This site asks a binder to satisfy two kinds of chemistry at once. It has greasy, partly aromatic ground that rewards close packing, and arginines spread around it that keep their positive charge and are costly to bury without a partner. Loops border the helices, so some of the surface offers backbone as well as side chains. The target is an HTH arsR-type domain-containing protein from bacteria, a member of a family best known for DNA-binding transcriptional repressors. The binder is a minibinder of 69 residues. Every structure and every outcome below is computed by a prediction model; nothing here has been tested at the bench.

Target sequence: MEVKVSSSPFGGRTRTRALLALRLLGESYPRELARLLEAPLSGVQKALASLERDGLVAARSLGRTRVFRIEPRYFAFDALQRFLERLAEPEADLRARVAALRRRPRRTGKPL

Starting binder: QEEEEEEEEIKQLKALIKFLMEIVEESKDKEVIKIIIEFLESVEKKAKGELKKIAEEAIEEIEKILKKA

Modelled complex:
């Protein structure tokens, strides 16, 4: 059952869902995450900035795009990875959307 | 240098625990809370010193919430 919390006063749901999406995808960029999570781009960017400030995600530049991943230098990285994987298990819609994206050619594919 | 790295790890763990507490309070799902406890136990097992103490205190607090859920 979907809970209508996309605009939660905590903001943590977007941060939580972004982390889950990154765990499932490996890497992603803000616009892709916004589409995947059905969230405003600005909200996703704020969530990613917050996660980066807290040391949970890392970014690198790829052309004009910042690409994010879970911070590999996090002191408990392996535990964090397992935790996010388990937390993502019941998120059927998110998992299905990620699976659909992973079937696409890597970014060398042309969007329609 | 080693003290600065430990201080940064402490800040990161405290930020993570604050994040986890938000999930615990919002979810009310016992299975999610158990997964969070297991995660913090894994962190505690790896941690030493202040990091370990912080993880232990968080586990205790969340276990109290689980028992009431």
């Amino acid at each position: 059952m979907e809970v209508k919390v996309s605009s939660s006063p905590f903001g943590g749901r977007t941060r939580t869902r972004a982390l889950l999406a990154l765990r499932l995808l490996g890497e992603s960029y803000p616009r892709e995450l916004a589409r995947l999570l059905e969230a405003p781009l600005s909200g996703v960017q704020k969530a990613l900035a917050s996660l980066e400030r807290d040391g949970l995600v890392a970014a690198r530049s790829l052309g004009r795009t910042r690409v994010f991943r879970i911070e590999p230098r996090y002191f408990a990285f392996d535990a964090l990875q397992r935790f996010l994987e388990r937390l993502a298990e019941p998120e059927a819609d998110l998992r299905a959307r990620v699976a659909a994206l992973r079937r696409r050619p890597r970014r060398t594919g042309k969007p329609l | 240098q080693e003290e600065e790295e430990e201080e940064e790890e402490i800040k990161q763990l405290k930020a993570l625990i604050k994040f986890l507490m938000e999930i615990v309070e919002e979810s009310k799902d016992k299975e999610v809370i158990k997964i969070i406890i297991e995660f913090l136990e894994s962190v505690e097992k790896k941690a030493k010193g202040e990091l370990k103490k912080i993880a232990e205190e968080a586990i205790e607090e969340i276990e109290k919430i689980l028992k009431k859920a």

On the target, the greasy part of the site includes Leu19, Leu56, Tyr74, Phe75, Ala76, Ala79, Leu80, Phe83 and Leu87. The charged part includes Arg13, Arg15, Arg82 and Arg86, with Asp54 as an acidic exception. The starting binder covers this with two helices. From helix 1, Glu9 and Leu13 lie against the target's Phe75, Leu16 against Leu56 and Tyr74, Phe19 against Arg15, Thr16 and Leu19, and Leu20 against Phe83. From helix 2, Ile35, Ile36 and Phe39 gather around the target's Phe83, Val32 meets Leu87, and Val43 meets Phe75. Two polar links stand out: the binder's Glu38 forms a salt bridge with the target's Arg86, and its Lys46 side chain hydrogen-bonds to the backbone of Phe75. Each step below changes the best design so far, called the parent.

Step 1 is V43W, which puts a large aromatic on helix 2 where a small valine faces the target's Phe75. The modelled interface deteriorates sharply, and the starting design remains the parent. Trp43 still rests against Phe75, so the intended neighbor is not lost. Elsewhere, the binder's Leu16 gains Leu80 and its Glu26 gains a salt bridge with Arg13, but Phe19 lets go of Arg15 and Lys46 loses its hydrogen bond to the Phe75 backbone. A likely reason is size: tryptophan may be too bulky for this spot.

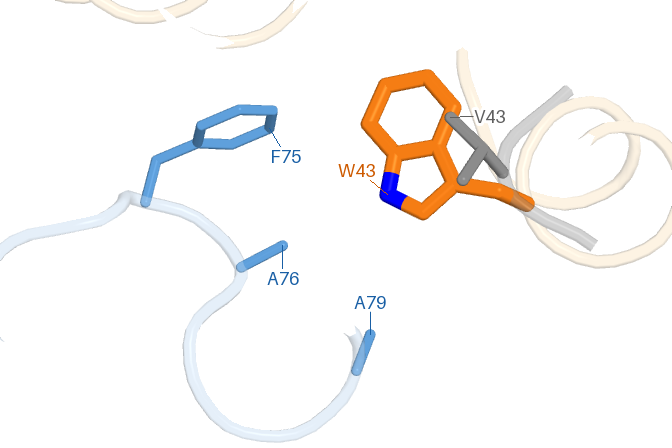
Close-up of V43W, with the old side chain in gray, the new one in orange and the target's Phe75, Ala76 and Ala79 in blue. In every panel, a dashed line is a polar contact in that particular model; a bond that most other predictions lack is treated as absent in the text.

Step 2 is Q12E + I23V, both on helix 1. The modelled interface deteriorates, and the parent is kept. Glu12 holds the same place against the target's Gly55 that Gln12 had. Ile23 makes only marginal contact with Thr16 and Leu87 in the parent, while Val23 settles against Phe10. The binder's Glu22 and Glu26 both gain salt bridges with the target's Arg13, and Phe19 loses Arg15. On paper that is a fair exchange, so the contacts do not explain the decline, and the two changes cannot be told apart.

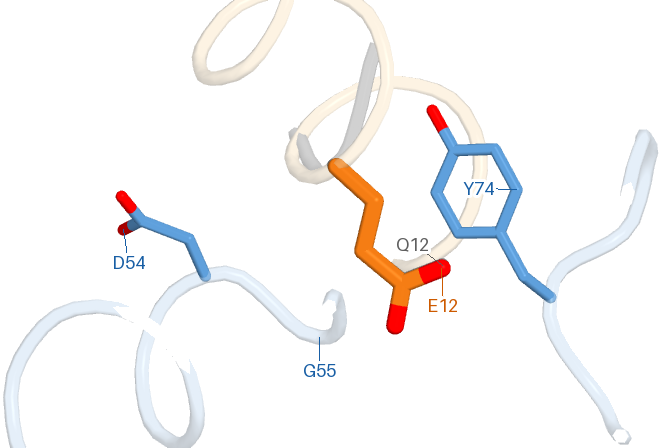
Close-up of Q12E, with the target's Asp54, Gly55 and Tyr74.

Step 3 is A15K, a single change that places a long, positively charged side chain beside the target's Asp54. The modelled interface stays about where it was, and the parent does not change. Ala15 only rests against Asp54; Lys15 does that and adds a salt bridge, as opposite charges would suggest. At the same time the binder's Lys46 loses its hydrogen bond to the backbone of Phe75. The gain and the loss may roughly cancel.

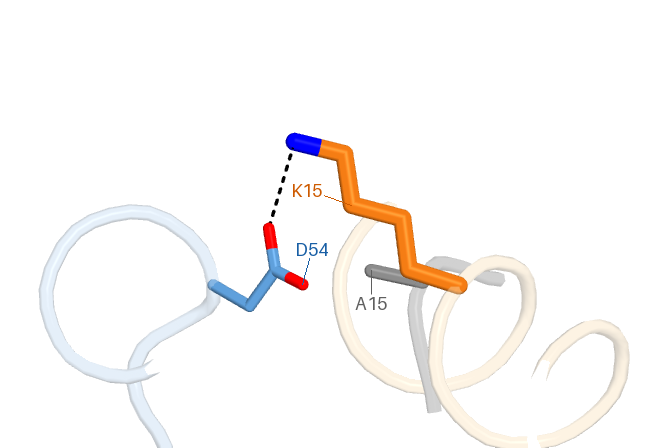
Close-up of A15K, with the target's Asp54.

Step 4 is Q12E + F39Y, one change on each of the two main helices. The modelled interface deteriorates sharply, so neither change is carried forward. Tyr39 keeps all of Phe39's neighbors on the target, Ala79, Leu80 and Phe83. Glu12 fares less well here than in step 2, slipping from Gly55 to marginal contact with Asp54 and Tyr74. Ile23 gains Phe10 and Glu26 gains a salt bridge with Arg13, while Lys46 again loses the Phe75 backbone. One possible factor is the hydroxyl that tyrosine brings into greasy surroundings, but the pair leaves the blame undivided.

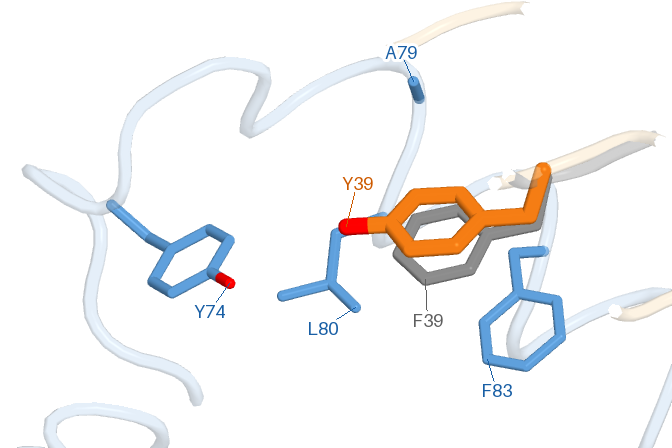
Close-up of F39Y, with the target's Tyr74, Ala79, Leu80 and Phe83.

Step 5 is Q12A + E38Y, which trims a polar side chain on helix 1 and replaces an acid on helix 2 with an aromatic. The modelled interface deteriorates, and the starting design is still the parent. Ala12 moves from the target's Gly55 to Tyr74. Glu38 had paired its charge with Arg86; Tyr38 makes only marginal contact there. The binder's Leu51 picks up Phe75, but Lys46 loses its hydrogen bond to that residue's backbone. The missing salt bridge probably contributes, since tyrosine cannot balance arginine's charge, though Q12A may matter too.

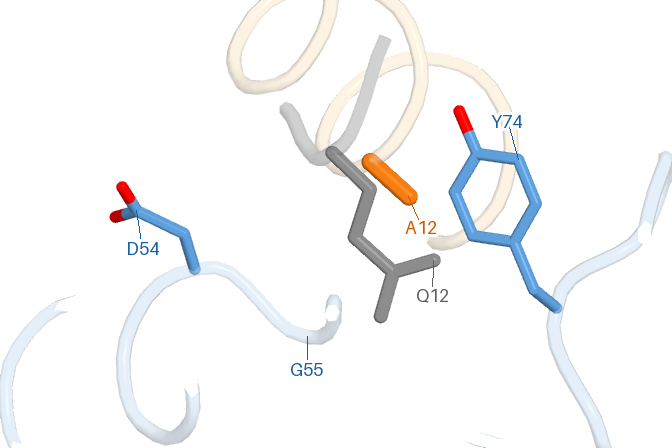
Close-up of Q12A, with the target's Asp54, Gly55 and Tyr74.

Step 6 is F19L + F39L, which swaps a phenylalanine for a leucine on each of helices 1 and 2. The modelled interface improves, and both changes are carried into a new parent. The contact list gets shorter, not longer. The binder's Leu19 keeps the target's Arg15 and Leu19 but gives up Thr16; Leu39 keeps Ala79 and Phe83 but gives up Leu80. Smaller, more flexible side chains may simply fit better here, but the contacts alone do not show it, and the two changes are never tested apart.

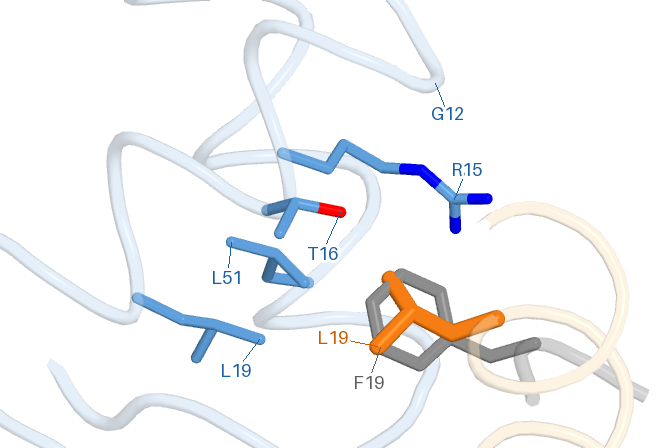
Close-up of F19L, with the target's Gly12, Arg15, Thr16, Leu19 and Leu51.

Step 7 is E26Q + K28Y + I35L + S42W, spread over helix 1, the loop after it and helix 2. The modelled interface deteriorates, and the parent from step 6 stays. Little in the contacts accounts for this. Gln26 rests against the target's Arg13, where Glu26 was marginal. Position 28 reaches no target residue consistently, before or after. Leu35 keeps Ile35's place on Phe83 and Arg86. Trp42 settles on Ala79, where Ser42 had only grazed Ala79 and Arg82. With four changes together and no clear loss, the cause stays open.

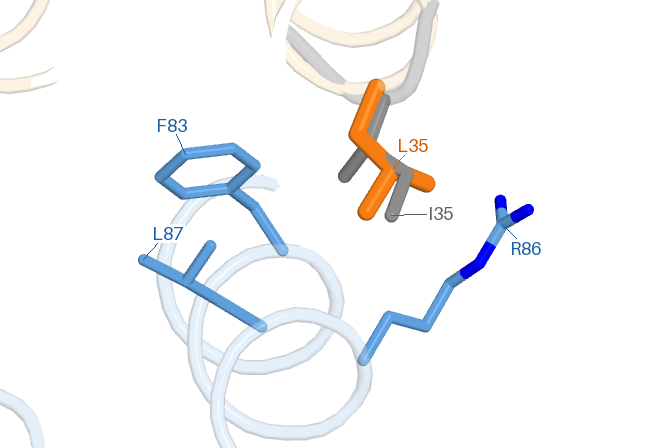
Close-up of I35L, with the target's Phe83, Arg86 and Leu87.

Step 8 is L13F, a single change on helix 1 that sets an aromatic ring against the target's Phe75. The modelled interface improves, and Phe13 joins the parent. Leu13 already lay against Phe75, and Phe13 stays there. Around it, the binder's Leu16 gains Leu56 and Leu51 gains Phe75, while Gln12 loses a hydrogen bond from its backbone to Tyr74 along with its packing on Tyr74 and Phe75. Because the change stands alone, the credit is its own; a plausible reason is that one aromatic ring suits another.

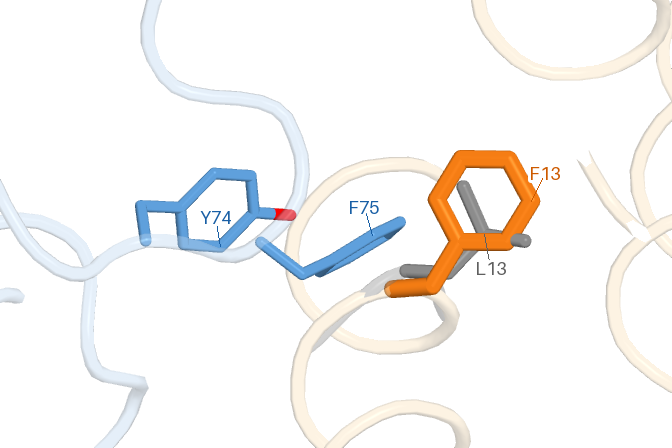
Close-up of L13F, with the target's Tyr74 and Phe75.

Step 9 is Q12M + E26N + D29W + L51F, which touches helix 1, the following loop and helix 3. The modelled interface deteriorates sharply, and the parent from step 8 is kept. The model no longer places the binder with confidence, so there are no new contacts worth reading. In the parent, Gln12 rests on the target's Gly55, Glu26 both packs against Arg13 and forms a salt bridge with it, Leu51 meets Phe75, and Asp29 reaches nothing consistently. E26N removes a charge that was paired with arginine, which may hurt, but no single change can be blamed.

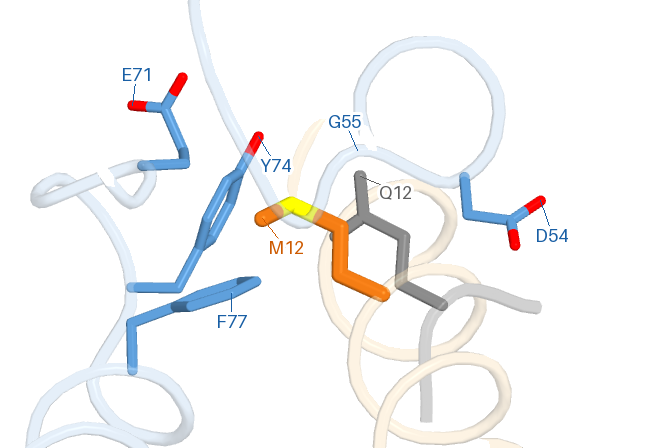
Close-up of Q12M, with the target's Asp54, Gly55, Glu71, Tyr74 and Phe77.

Step 10 is K18P + M21F, two changes in helix 1 at positions that have no steady contact with the target. The modelled interface deteriorates, and the parent stands. Neither new side chain reaches the target either, yet the neighbors shift. Gln12 gains a backbone hydrogen bond to the target's Tyr74, packing on Tyr74 and a side-chain hydrogen bond to the backbone of Phe75, but it leaves Gly55. Leu16 loses Tyr74, and Glu26 loses its packing on Arg13. Proline fits poorly inside a helix, so K18P may be disturbing the helix that carries these residues.

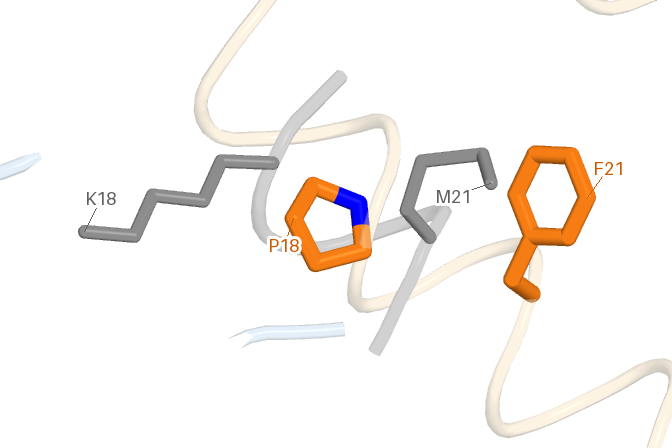
Close-up of M21F and K18P, with no target residue close enough to be drawn.

Step 11 is E9N + E31R + I35L + V43I, one change on helix 1 and three on helix 2. The modelled interface improves, and all four changes enter the parent. Asn9 keeps Glu9's place against the target's Phe75. Glu31 had no steady partner; Arg31 hydrogen-bonds through its side chain to the backbone of Arg86 and lies against Pro90. Leu35 holds Phe83 and Arg86 and adds Leu87. Ile43 holds Phe75 and adds Ala76. The wider contact on helix 2 probably helps, but the four are not separated, and I35L also appeared in the set that failed in step 7.

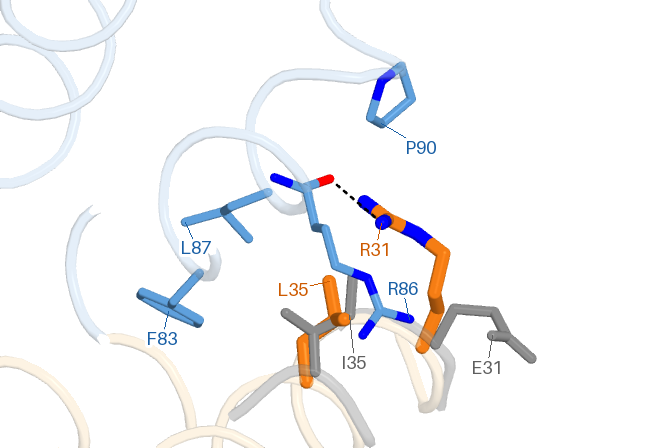
Close-up of I35L and E31R, with the target's Phe83, Arg86, Leu87 and Pro90.

Step 12 is R31P + E38G + L39I + L51E, three changes on helix 2 and one on helix 3. The modelled interface deteriorates sharply, and the parent from step 11 holds. Confidence in the binder's placement is lost, so only the old contacts can be described: Arg31 with the target's Arg86 backbone and Pro90, Glu38 in its salt bridge with Arg86, Leu39 on Ala79 and Phe83, and Leu51 on Phe75. Proline and glycine both tend to weaken helices, which is a likely part of the trouble, though the set does not isolate it.

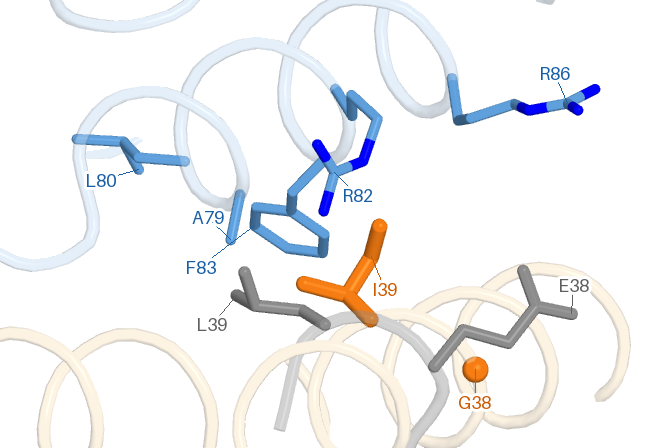
Close-up of L39I and E38G, with the target's Ala79, Leu80, Arg82, Phe83 and Arg86.

Step 13 is Q12F + L16I + L20I + L35M, which reworks the greasy face of helix 1 and one position on helix 2. The modelled interface deteriorates sharply, and the parent is unchanged. The whole binder shifts on the target. Phe12 spreads over Gly55, Leu56, Glu71, Tyr74 and Ala76, and Met35 keeps Leu35's neighbors. Ile16, however, has only marginal contact with Leu56, Ala76 and Leu80, and Ile20 loses Phe83. Glu8 gains Tyr74, Ala15 gains Leu56, and Lys18 gains a salt bridge with Asp54, while Phe13 loses Phe75, Leu19 loses Arg15 and Arg31 loses the backbone of Arg86. The bulk of Phe12 may help push the helix out of place, but that is a guess among four changes.

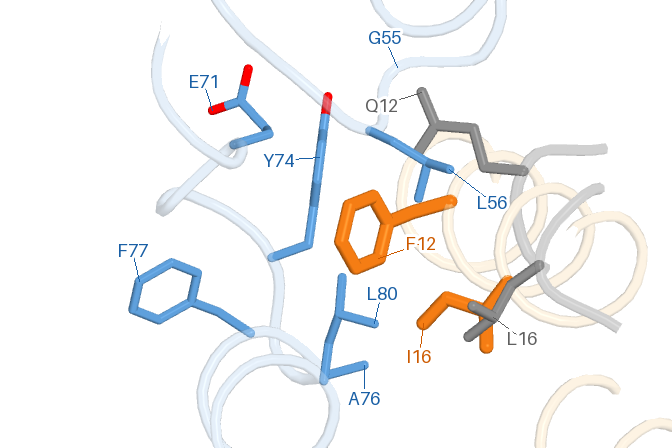
Close-up of Q12F and L16I, with the target's Gly55, Leu56, Glu71, Tyr74, Ala76, Phe77 and Leu80.

Step 14 is E22Q + E26R, which removes one negative charge from helix 1 and reverses another, near the target's arginines. The modelled interface is essentially unchanged, and the parent keeps its acids. Glu22 forms a salt bridge with the target's Arg15; Gln22 replaces it with a hydrogen bond to the same residue. Glu26 packs on Arg13, while Arg26 makes only marginal contact with Gly12 and Arg13. Like charges would be expected to cost something at position 26, yet no clear cost appears.

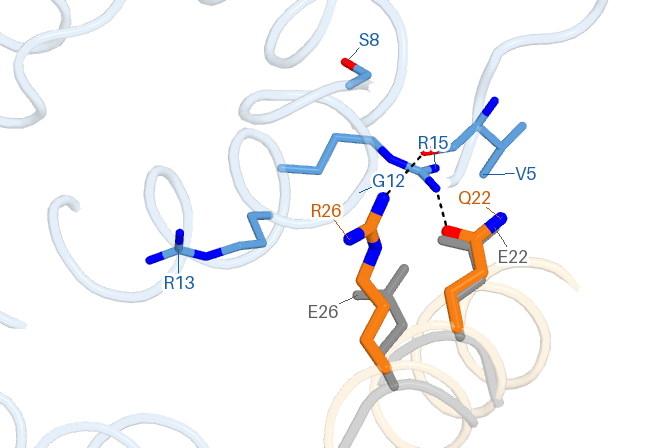
Close-up of E26R and E22Q, with the target's Val5, Ser8, Gly12, Arg13 and Arg15.

Step 15 is L19A, a single change that cuts back a greasy side chain on helix 1. The modelled interface deteriorates, and Leu19 stays in the parent. In the parent it lies against the target's Arg15; Ala19 makes only marginal contact there. The binder's neighboring Glu22 also loses its salt bridge with Arg15. The simplest reading is that alanine is too small to cover this part of the target.

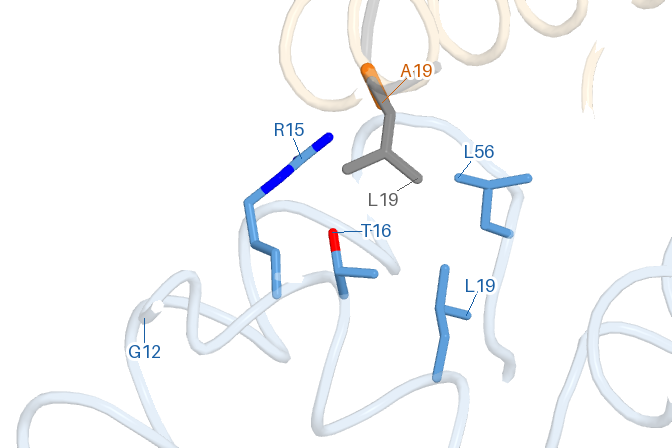
Close-up of L19A, with the target's Gly12, Arg15, Thr16, Leu19 and Leu56.

Step 16 is F13N + L20V + R31L + S42A, two changes on each main helix. The modelled interface deteriorates, and none of them is kept. Asn13 hydrogen-bonds to the target's Tyr74 and rests on Tyr74 and Phe75. Val20 keeps Phe83. Leu31 loses both the backbone of Arg86 and Pro90, and Ala42 has only marginal contact with Ala79. Gln12 gains a side-chain hydrogen bond to the backbone of Gly55 and packing on Tyr74, and Leu16 gains Leu80, while Asn9 loses Phe75 and Ile43 loses Ala76. Losing Arg31's polar link is a plausible cost, but the other changes may share it.

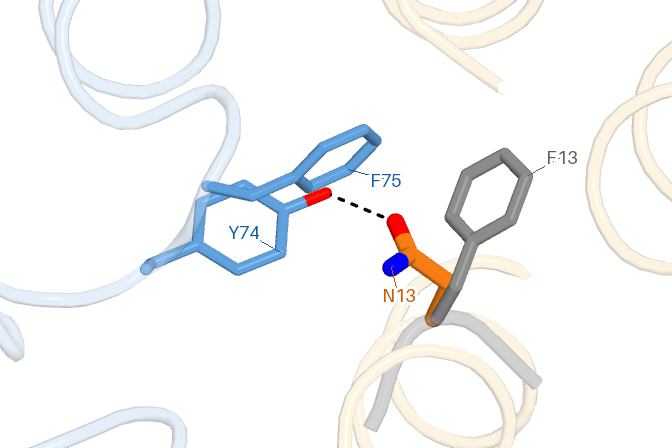
Close-up of F13N, with the target's Tyr74 and Phe75.

Step 17 is E22Q alone, the first half of step 14. The modelled interface again holds level, and Glu22 remains. The salt bridge with the target's Arg15 becomes a hydrogen bond to the same residue. A neutral polar side chain can apparently stand in for the acid here, since some polar link to the arginine survives.

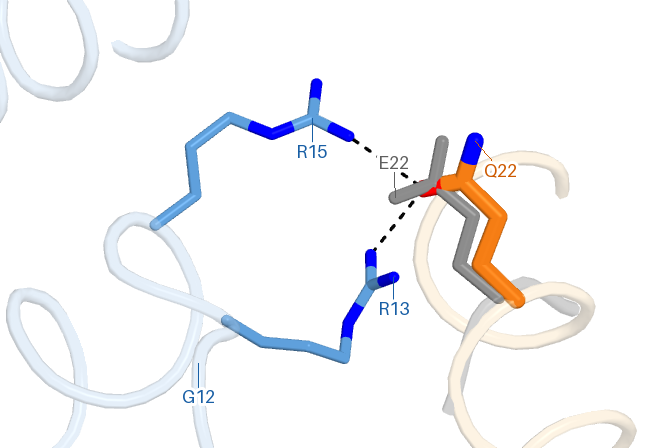
Close-up of E22Q, with the target's Gly12, Arg13 and Arg15.

Step 18 is L16Y + E38Y, which brings a tyrosine to each main helix. The modelled interface deteriorates sharply, and the parent is retained. The binder's placement is no longer confident, so the new side chains have no contacts to report. What they replace is clear: Leu16 sits on the target's Leu56 and Tyr74, and Glu38 pairs with Arg86. Removing the charge that answers Arg86 probably hurts, as it may have in step 5, but the added bulk at position 16 could matter as much.

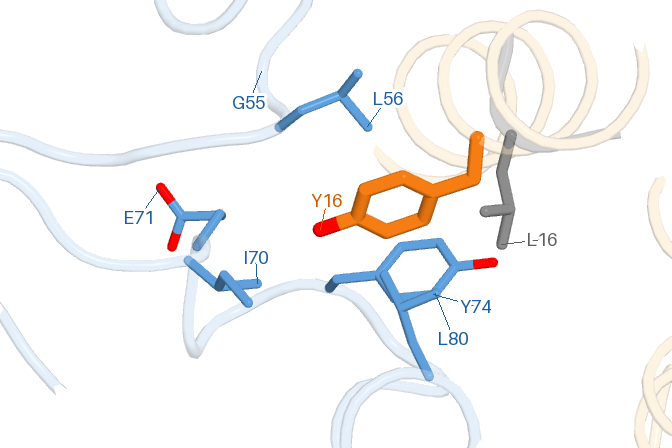
Close-up of L16Y, with the target's Gly55, Leu56, Ile70, Glu71, Tyr74 and Leu80.

Step 19 is E22D, which shortens the acid on helix 1 but keeps its charge. There is no real movement in the modelled interface, and Glu22 stays. Asp22 forms the same salt bridge with the target's Arg15, so the link that matters most at this position is preserved.

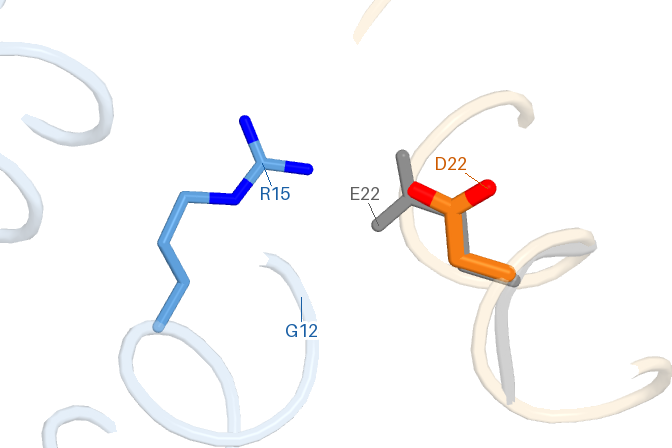
Close-up of E22D, with the target's Gly12 and Arg15.

The best design overall is therefore the parent set in step 11. It carries F19L + F39L, then L13F, then E9N + E31R + I35L + V43I, and its modelled interface is far better than that of the starting design, with a confident predicted placement.

Best binder: QEEEEEEENIKQFKALIKLLMEIVEESKDKRVIKLIIELLESIEKKAKGELKKIAEEAIEEIEKILKKA

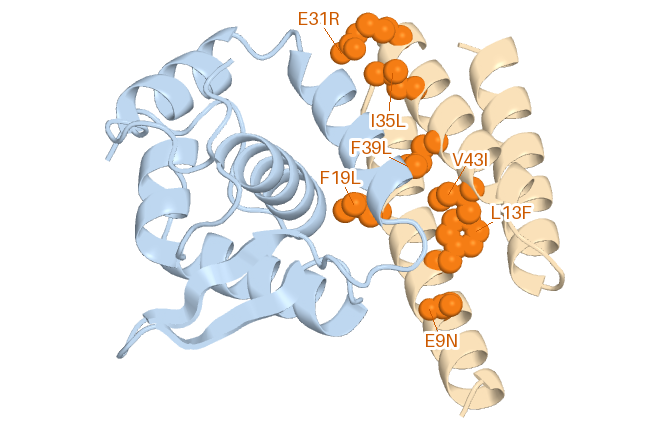
The whole final complex, with the target in pale blue, the binder in pale orange and the side chains that differ from the start as orange spheres.

What the predictions favor on this target is a greasy core of well-sized side chains with polar partners at its edges. The clearest lessons come from changes made alone. At binder position 13, against the target's Phe75, phenylalanine is favored over leucine. At position 43, which faces the same residue, tryptophan is strongly disfavored; valine serves, and isoleucine belongs to a set that improves the interface. At position 19, beside the target's Arg15, leucine is favored over alanine, and it also came in with the pair that replaced two phenylalanines.

Around the target's Phe83, the predictions favor keeping leucine at binder positions 20, 35 and 39. The support is looser here, because every alternative was tried in company, and I35L itself appeared in both a losing and a winning set. Leu16, over Leu56 and Tyr74, is also best left alone: isoleucine and tyrosine there both came with sharp declines, though never by themselves.

The arginines call for matched partners, but not equally. Glu38, paired with the target's Arg86, looks worth keeping, since every set that removed it did worse. Position 22, facing Arg15, is forgiving: glutamate, aspartate and glutamine perform alike. Position 15 accepts either alanine or lysine beside Asp54. At position 31, arginine can reach the backbone of Arg86 and lie against Pro90, and the sets that replaced it with proline or leucine declined.

Gln12, next to Gly55, deserves caution, because every set that changed it lost ground, although none shows that position 12 was the cause. The predictions also advise against proline or glycine within the helices, against large aromatics where a small side chain already fits, and against judging a change by how many neighbors it gains. Several declines here came with new contacts, and one improvement came with fewer.